A tyrosine on a strand of the target, a bacterial GNAT family N-acetyltransferase, lay within a hydrophobic patch bordered by glutamates and arginines. The starting nanobody reached into this patch with CDR3, while CDR1 and CDR2 rested against a neighbouring helix. Everything said here about structures and binding was computed, not measured.

Target sequence: MSIQIVQARLEDVESVATLVGELLQEIMAAVNDKVFGFHHADTVARARSWLKEGLYTVLLAHEGGELLGFLALYESYALYTEGAYGTIPEFYVRPAHRSNGVGAALLEQARRLGQSRGWRRLEVTTPPLPQFDRTLAFYQREGFSISGGRKLKLDL

Starting nanobody: QVQLVESGGGLVQAGGSLRLSCAASGLTFRLYILGWFRQAPGKEREFVAAIMPSGIAFYADSVKGRFTISRDNSKNTQYLQMNSLKPEDTAVYYCAAERVSVSGADSEIDYWGQGTQVTVSS

Modelled complex:
């Protein structure tokens, strides 16, 4: 069977929110800490708004009508990057479907989309380490390199 | 040193039940997807069930509704409850553990148990 990758439309926002919730739940279980405050209805509303405004792109993977996973993208800017680039805030493949190269297929389509948009690169931050060292290893096999720095936050 | 040790296998009549256990030493279950595979004589090893750190479980179609996987992270033990057993469930059952990943590469089992025989007579 073949994997089909399509951009999410407004009618897909419930499915997108469900996959986001699954991703966050798996991260929190592995780190044994409730570090996210996921709310499904709020996530649906944000996804609808951001997809409609063109602020956010979601690639969905399907096989035979079954939803396998997703990769989200948004356009980013910094003067030092010498042009627009893409940031991947969420990237998730359902556990039952990690046997047919779904993650690599999603990333390849993200690469092609970024090229068509003139992006100079793609950037991603891994889930917490060392718990998700295997996710880091996947990105490195796919051609990502560690760019340094620590991501910091300040609540406002 | 990681070790996975299965127990609970045996001989049972069709329609009966068995509960398999898998105890681990040398790893922290919270960081692993846990699972069961089986291999009948002359056949390839096949997936039976898996359970995520979150508790979400997945099953092969052939066992859905009959088998239930669970985990107890505090005891480093996982379980497979097998109900309504059929002769075609006869196999060596293997406990498995795979380091978590949310995206990325295809599944790759890091640790296997030695296996426990399940025989279902008609």
């Amino acid at each position: 069977m073949s994997i089909q990758i399509v951009q999410a439309r407004l009618e897909d926002v419930e499915s997108v929110a469900t996959l986001v919730g699954e991703l966050l739940q798996e991260i929190m279980a592995a780190v044994n800490d409730k570090v996210f405050g996921f709310h499904h209805a709020d996530t649906v509303a944000r996804a609808r708004s951001w997809l409609k405004e063109g602020l956010y792109t979601v690639l969905l993977a399907h096989e035979g009508g079954e939803l396998l996973g997703f990769l989200a993208l948004y356009e980013s800017y910094a003067l030092y990057t010498e042009g627009a680039y893409g940031t991947i805030p969420e990237f998730y493949v359902r556990p039952a479907h990690r046997s047919n190269g779904v993650g690599a297929a999603l990333l390849e389509q993200a690469r092609r989309l970024g090229q068509s948009r003139g992006w100079r690169r793609l950037e991603v931050t891994t889930p917490p380490l060392p718990q998700f060292d295997r996710t880091l290893a996947f990105y490195q096999r796919e051609g990502f390199s560690i760019s340094g720095g620590r991501k910091l936050k300040l609540d406002l | 040193q990681v070790q996975l040790v299965e127990s609970g296998g045996g001989l049972v009549q069709a329609g009966g039940s068995l509960r398999l256990s898998c105890a681990a030493s040398g790893l922290t279950f919270r960081l692993y997807i846990l699972g069961w595979f089986r291999q009948a004589p002359g056949k390839e090893r096949e997936f039976v069930a898996a359970i995520m750190p979150s508790g979400i479980a997945f099953y092969a179609d052939s066992v859905k509704g009959r088998f239930t996987i669970s985990r107890d992270n505090s005891k480093n033990t996982q379980y497979l409850q097998m109900n309504s057993l059929k002769p075609e469930d006869t196999a060596v059952y293997y406990c498995a553990a795979e380091r978590v990943s949310v995206s990325g590469a295809d599944s790759e089992i890091d640790y296997w148990g030695q296996g426990t025989q399940v025989t279902v007579s008609s």

Round 1 changed the binder from S to K at position 54 and from A to Q at position 105. The serine had rested on target Q25 and hydrogen-bonded to E26, while the alanine had only grazed target F138 and R141. Predicted affinity decreased sharply, and the starting design remained the running best. No reliable pose emerged, but lysine may have been too long for the serine's place beside the helix.

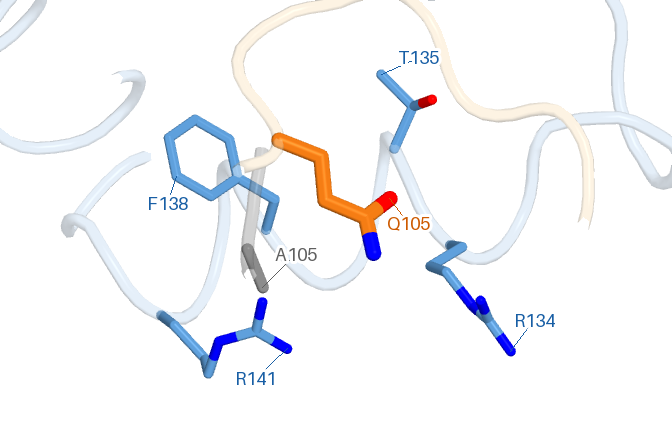
A to Q at binder position 105, with the old side chain gray, the new one orange, and target R134, T135, F138 and R141 blue. In every panel, a dashed line is a polar contact in that particular model; only those that persist from model to model count as bonds in the text.

Round 2 tried F to R at position 58 and V to A at position 102. F58 had covered target P95; V102 had nestled against target L23, Y92 and F132, its backbone bonded to that of V93. The pair was predicted to weaken binding and was dropped. The variant's placement was uncertain, though both replacements plausibly gave up hydrophobic contact.

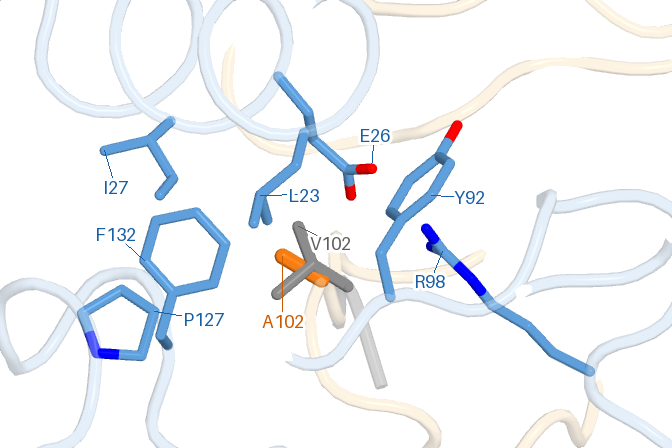
V to A at binder position 102, with target L23, Y92 and F132.

In round 3, R to S at position 30 accompanied V to P at position 102. The arginine had hydrogen-bonded to the backbone of target A30, and the valine to that of V93. The predicted effect was strongly negative, with no dependable pose. Proline lacks an amide hydrogen and constrains a loop, so it may have spoiled the backbone pairing.

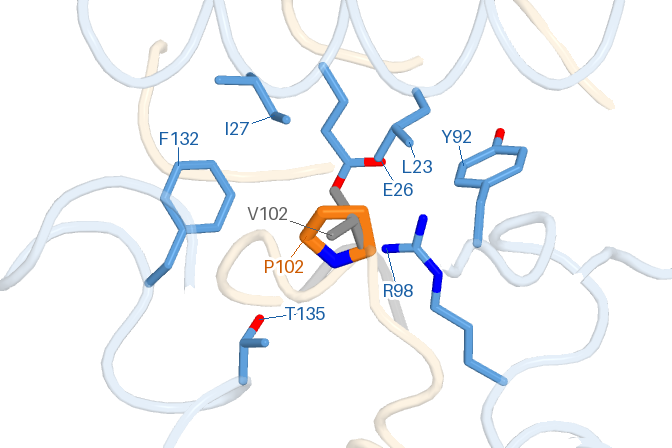
V to P at binder position 102, with target L23, E26, Y92 and F132.

Round 4 combined R to I at position 30, again replacing the partner of target A30, with S to L at position 103, where serine had touched target F91. Predicted affinity increased, and this became the running best. Binder I30 hardly reached the helix, but L103 lay against target F91, Y92, T135, F138 and Y139. Filling that largely aromatic pocket probably outweighed the loss of a few polar contacts, although neither replacement was tested alone.

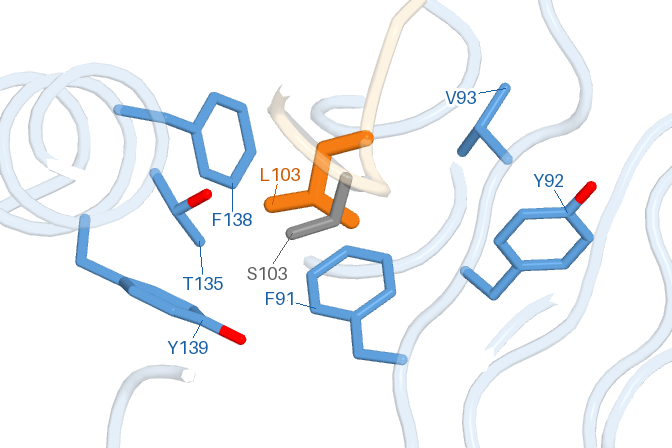
S to L at binder position 103, with target F91, Y92, T135, F138 and Y139.

Round 5 made V to F at position 102 and L to S at position 103. The valine had contacted target L23, E26, V93 and F132, and the leucine had occupied the aromatic pocket. This was predicted to be harmful, so neither was kept. F102 reached target I27 and P127 but lost the backbone bonds to E26 and V93, while serine covered less of the pocket. Either loss could have mattered.

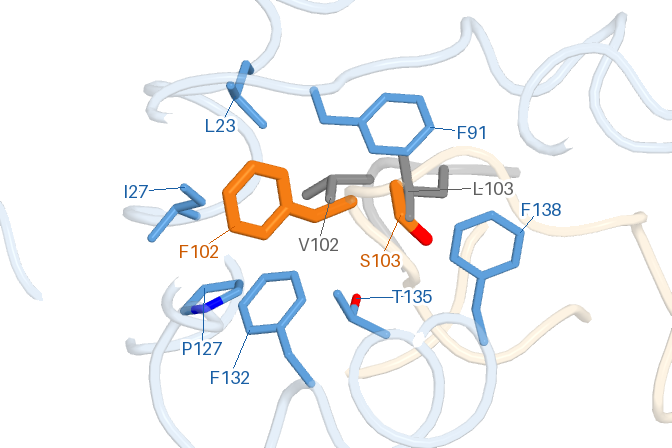
V to F at binder position 102 and L to S at 103, with target L23, I27, F91, F132 and F138.

Round 6 paired V to P at position 102 with A to V at position 105. The valine had bonded to the backbone of target V93, whereas the alanine had merely brushed target S99 and G103. A large decrease in predicted affinity followed, and the binder could not be placed reliably. As in round 3, proline's backbone was a reasonable suspect.

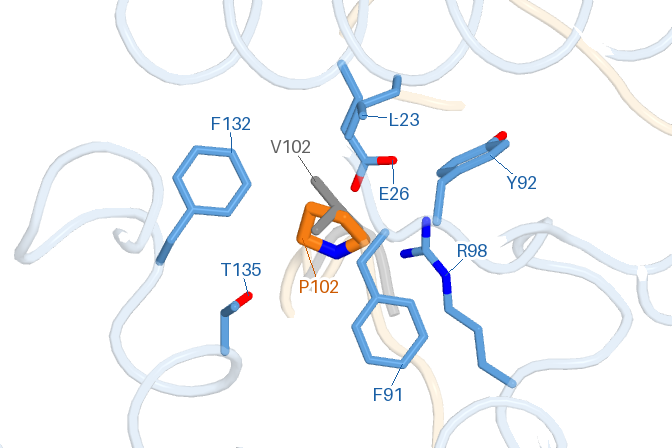
V to P at binder position 102, with target L23, F91, Y92 and F132.

Round 7 introduced I to R at position 56 and D to W at position 110. I56 had leaned on target E22 and Q25, and D110 had formed a salt bridge with target R134. The replacements were predicted to weaken binding greatly, leaving no trustworthy pose. Tryptophan could not preserve the bridge, and any attraction between the new arginine and E22 apparently did not compensate.

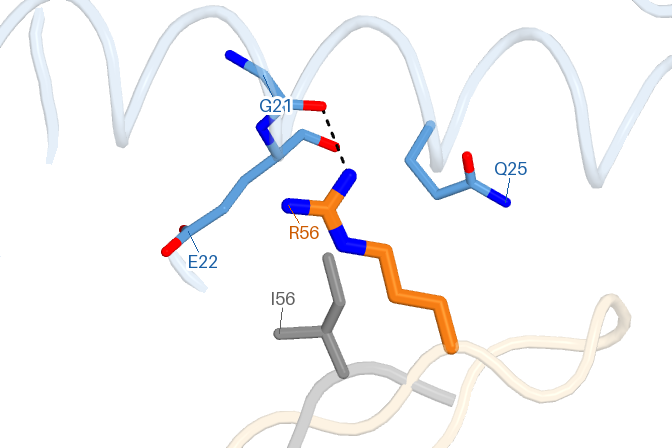
I to R at binder position 56, with target G21, E22 and Q25.

In round 8 came F to L at position 58 and G to L at position 104. The ring had lain across target E22, R94 and P95, and the glycine had just reached V93. The predicted effect was strongly negative, and the docking unresolved. Leucine may have crowded the target strand at 104 while offering less surface at 58.

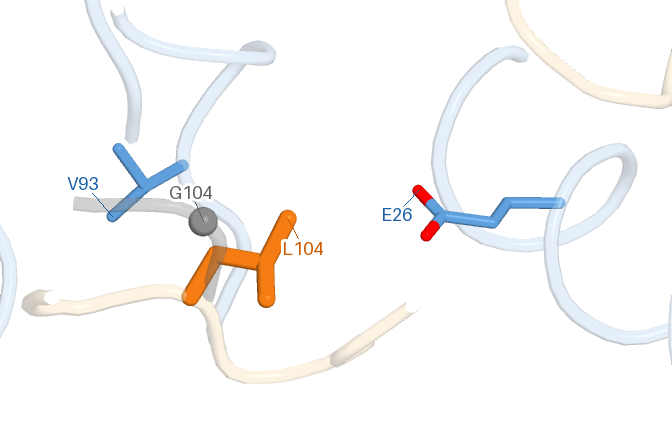
G to L at binder position 104, overlaid on the earlier design's pose, with target E26 and V93.

Round 9 tested M to K at position 52 and D to K at position 106. M52 had contacted target E26 and P95, and D106 had hydrogen-bonded to the backbone of target G101. Predicted affinity decreased steeply. No credible complex was available to inspect, but partly burying a charge at 52 or reversing one at 106 could each have been costly.

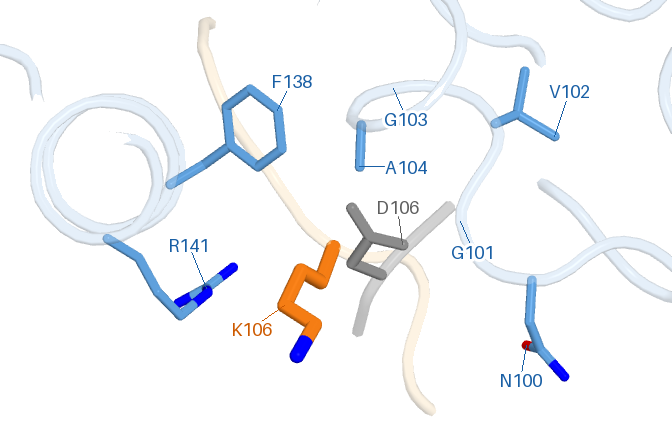
D to K at binder position 106, overlaid on the earlier design's pose, with target N100, G101 and R141.

Round 10 brought P to L at position 53 and V to A at position 100. The proline had scarcely met target A29, while the valine had pressed on target E26 and F132. The pair was predicted to strengthen binding and joined the running best. L53 now lay against target E26 and A30, with a backbone hydrogen bond to E26, whereas A100 made only glancing contacts. Elsewhere, binder S54 gained a backbone bond to E26, M52 reached target Y92, and E98 formed a salt bridge with target R98, though S101 and D106 each lost a hydrogen bond. A better-seated CDR2 seemed the likely benefit, and either replacement could have allowed it.

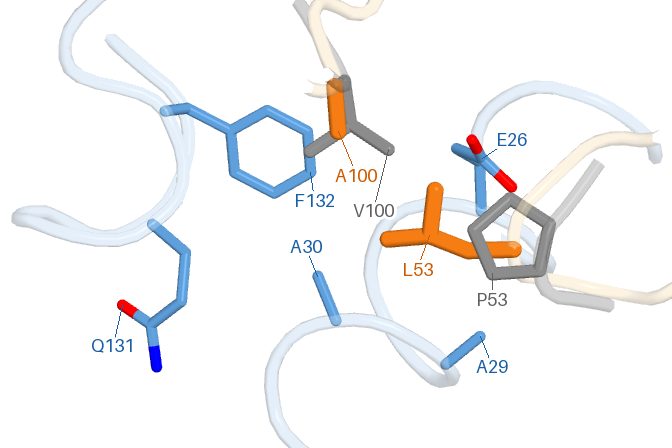
P to L at binder position 53 and V to A at 100, with target E26, A29, A30 and F132.

Round 11 made L to F at position 53 and S to Y at position 54. Both old residues had backbone bonds to target E26, with the leucine also touching A30 and the serine Q25. This was predicted to be very harmful and gave no convincing pose. Two adjacent rings were perhaps too bulky so close to the helix.

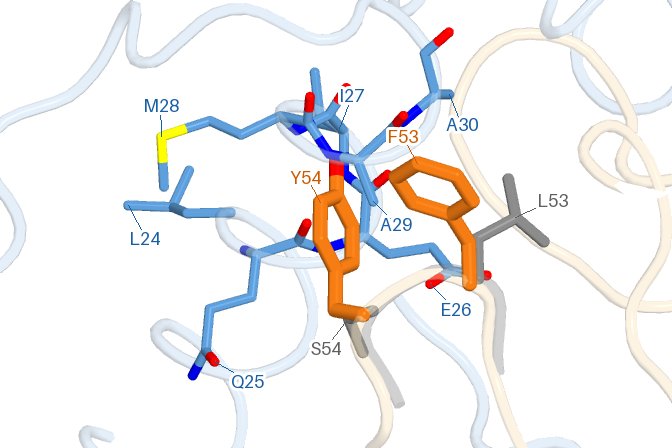
L to F at binder position 53 and S to Y at 54, overlaid on the earlier design's pose, with target Q25, E26, A29 and A30.

Round 12 used L to V at both positions 31 and 53. L31 had spanned target A30 and Q131, and L53 had rested on E26 and A30. Predicted affinity decreased. V53 kept its helix contacts and added target A29, but V31 lost Q131 and scarcely reached A30, and binder R99 came off target R134. The shorter reach at 31 was the likelier cause, despite new hydrogen bonds elsewhere.

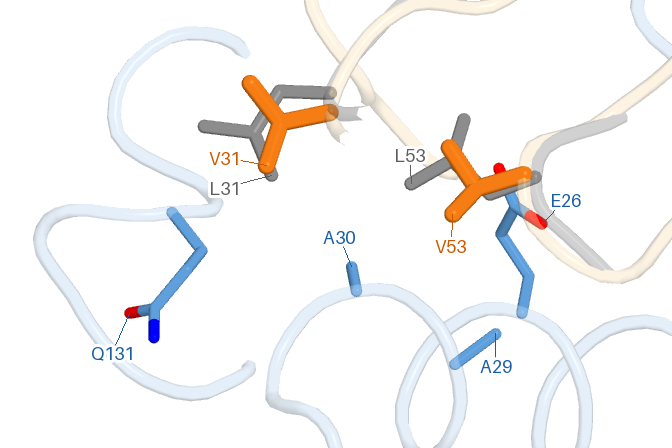
L to V at binder positions 31 and 53, with target E26, A29, A30 and Q131.

Round 13 combined S to R at position 54, beside target Q25 and E26, with L to Y at position 103, where leucine had met target F91, Y92, T135 and F138. Binding was predicted to weaken severely, and the pose was indeterminate. Tyrosine may have overfilled the pocket, and arginine was another large residue in the serine's place.

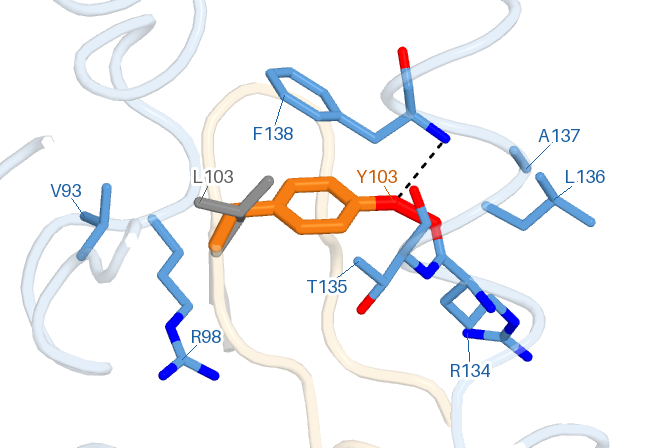
L to Y at binder position 103, with target V93, R134, T135 and F138.

Round 14 tried E to S at position 98 and V to F at position 102. The glutamate had paired with target R98, and the valine had contacted target L23, V93, F132 and T135. The predicted effect was negative. F102 touched more of the patch and kept the V93 bond, but the T135 bond and the salt bridge were gone. Extra hydrophobic contact apparently did not repay those losses.

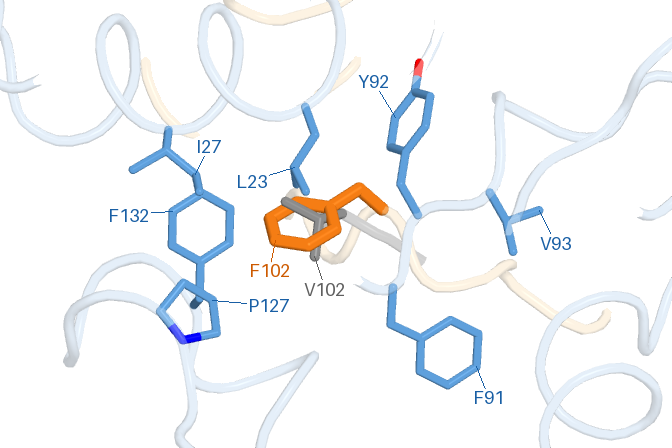
V to F at binder position 102, with target L23, I27, Y92, V93, P127 and F132.

In round 15, S to K at position 101 came with E to Y at position 108. The serine had hydrogen-bonded to target T135; the glutamate had no consistent partner. The pair was predicted to be harmful. K101 lost that bond and lay against target R134, a like charge, while Y108 found no steady contact, which pointed tentatively to the lysine.

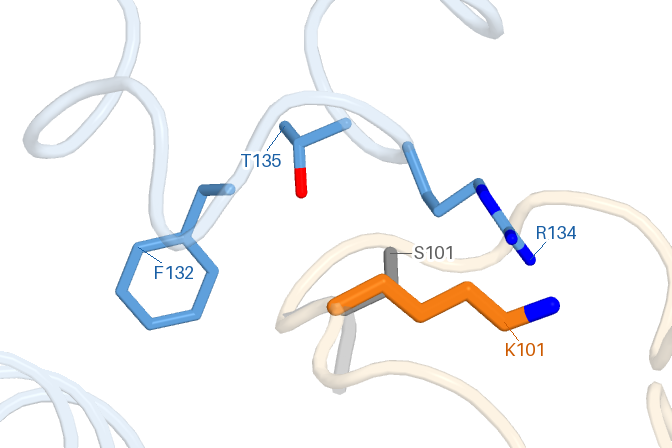
S to K at binder position 101, with target F132, R134 and T135.

Round 16 made F to D at position 58 and L to A at position 103. F58 had covered target E22, R94, P95 and A96, and L103 had filled the aromatic pocket. Predicted affinity decreased greatly. The aspartate sat near target E66, and the alanine only skimmed the pocket, suggesting charge repulsion on top of lost packing.

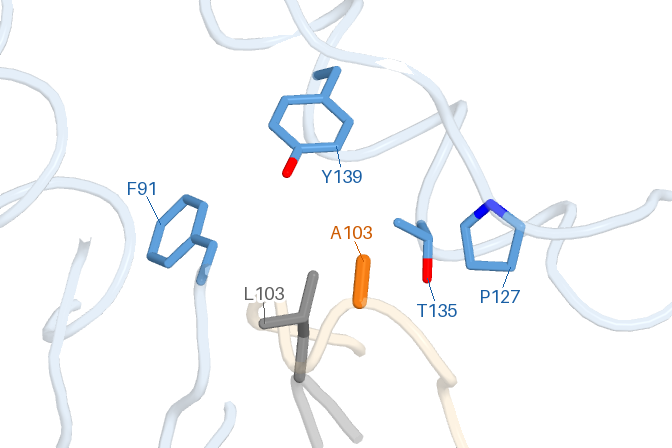
L to A at binder position 103, with the old binder overlaid on the new pose beside target F91, P127, T135 and Y139.

The best design overall came from round 10 and carried R to I at position 30, P to L at 53, V to A at 100 and S to L at 103. Its predicted affinity had increased greatly over the start, and its interface was modelled with moderate confidence.

Final nanobody: QVQLVESGGGLVQAGGSLRLSCAASGLTFILYILGWFRQAPGKEREFVAAIMLSGIAFYADSVKGRFTISRDNSKNTQYLQMNSLKPEDTAVYYCAAERASVLGADSEIDYWGQGTQVTVSS

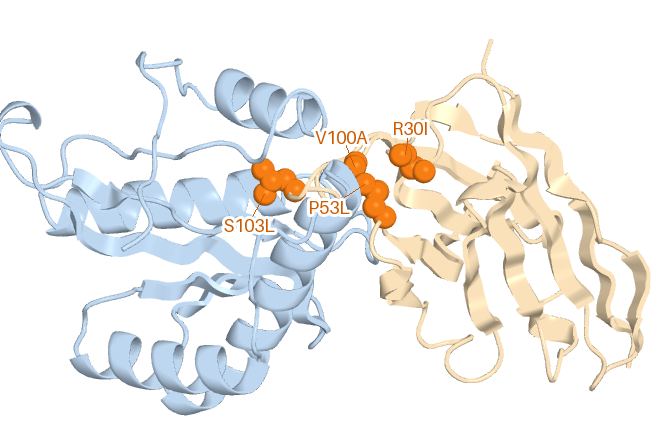
The final complex, with the target pale blue, the binder pale orange and side chains that differ from the start as orange spheres.

Because replacements came in pairs, preferences at single positions remained inferences. The predictions favored a medium-sized aliphatic CDR3 tip: valine at 102, against target L23 and F132 with its backbone bonded to V93, and leucine at 103, among target F91, Y92 and F138. Small residues flanked it, serine at 101 bonding to target T135 and glycine at 104 to V93. Along the helix and the loop around target P95, they favored leucines at binder positions 31 and 53, methionine at 52, a small serine at 54 and phenylalanine at 58. At the rim, acidic residues at 98, 106 and 110 suited target R98, R141 and R134, respectively. The predictions argued against proline, alanine or phenylalanine at 102, a much smaller or larger residue at 103, bulk at 54 or 104, charge at 52, 58 or 101, and giving up those salt bridges.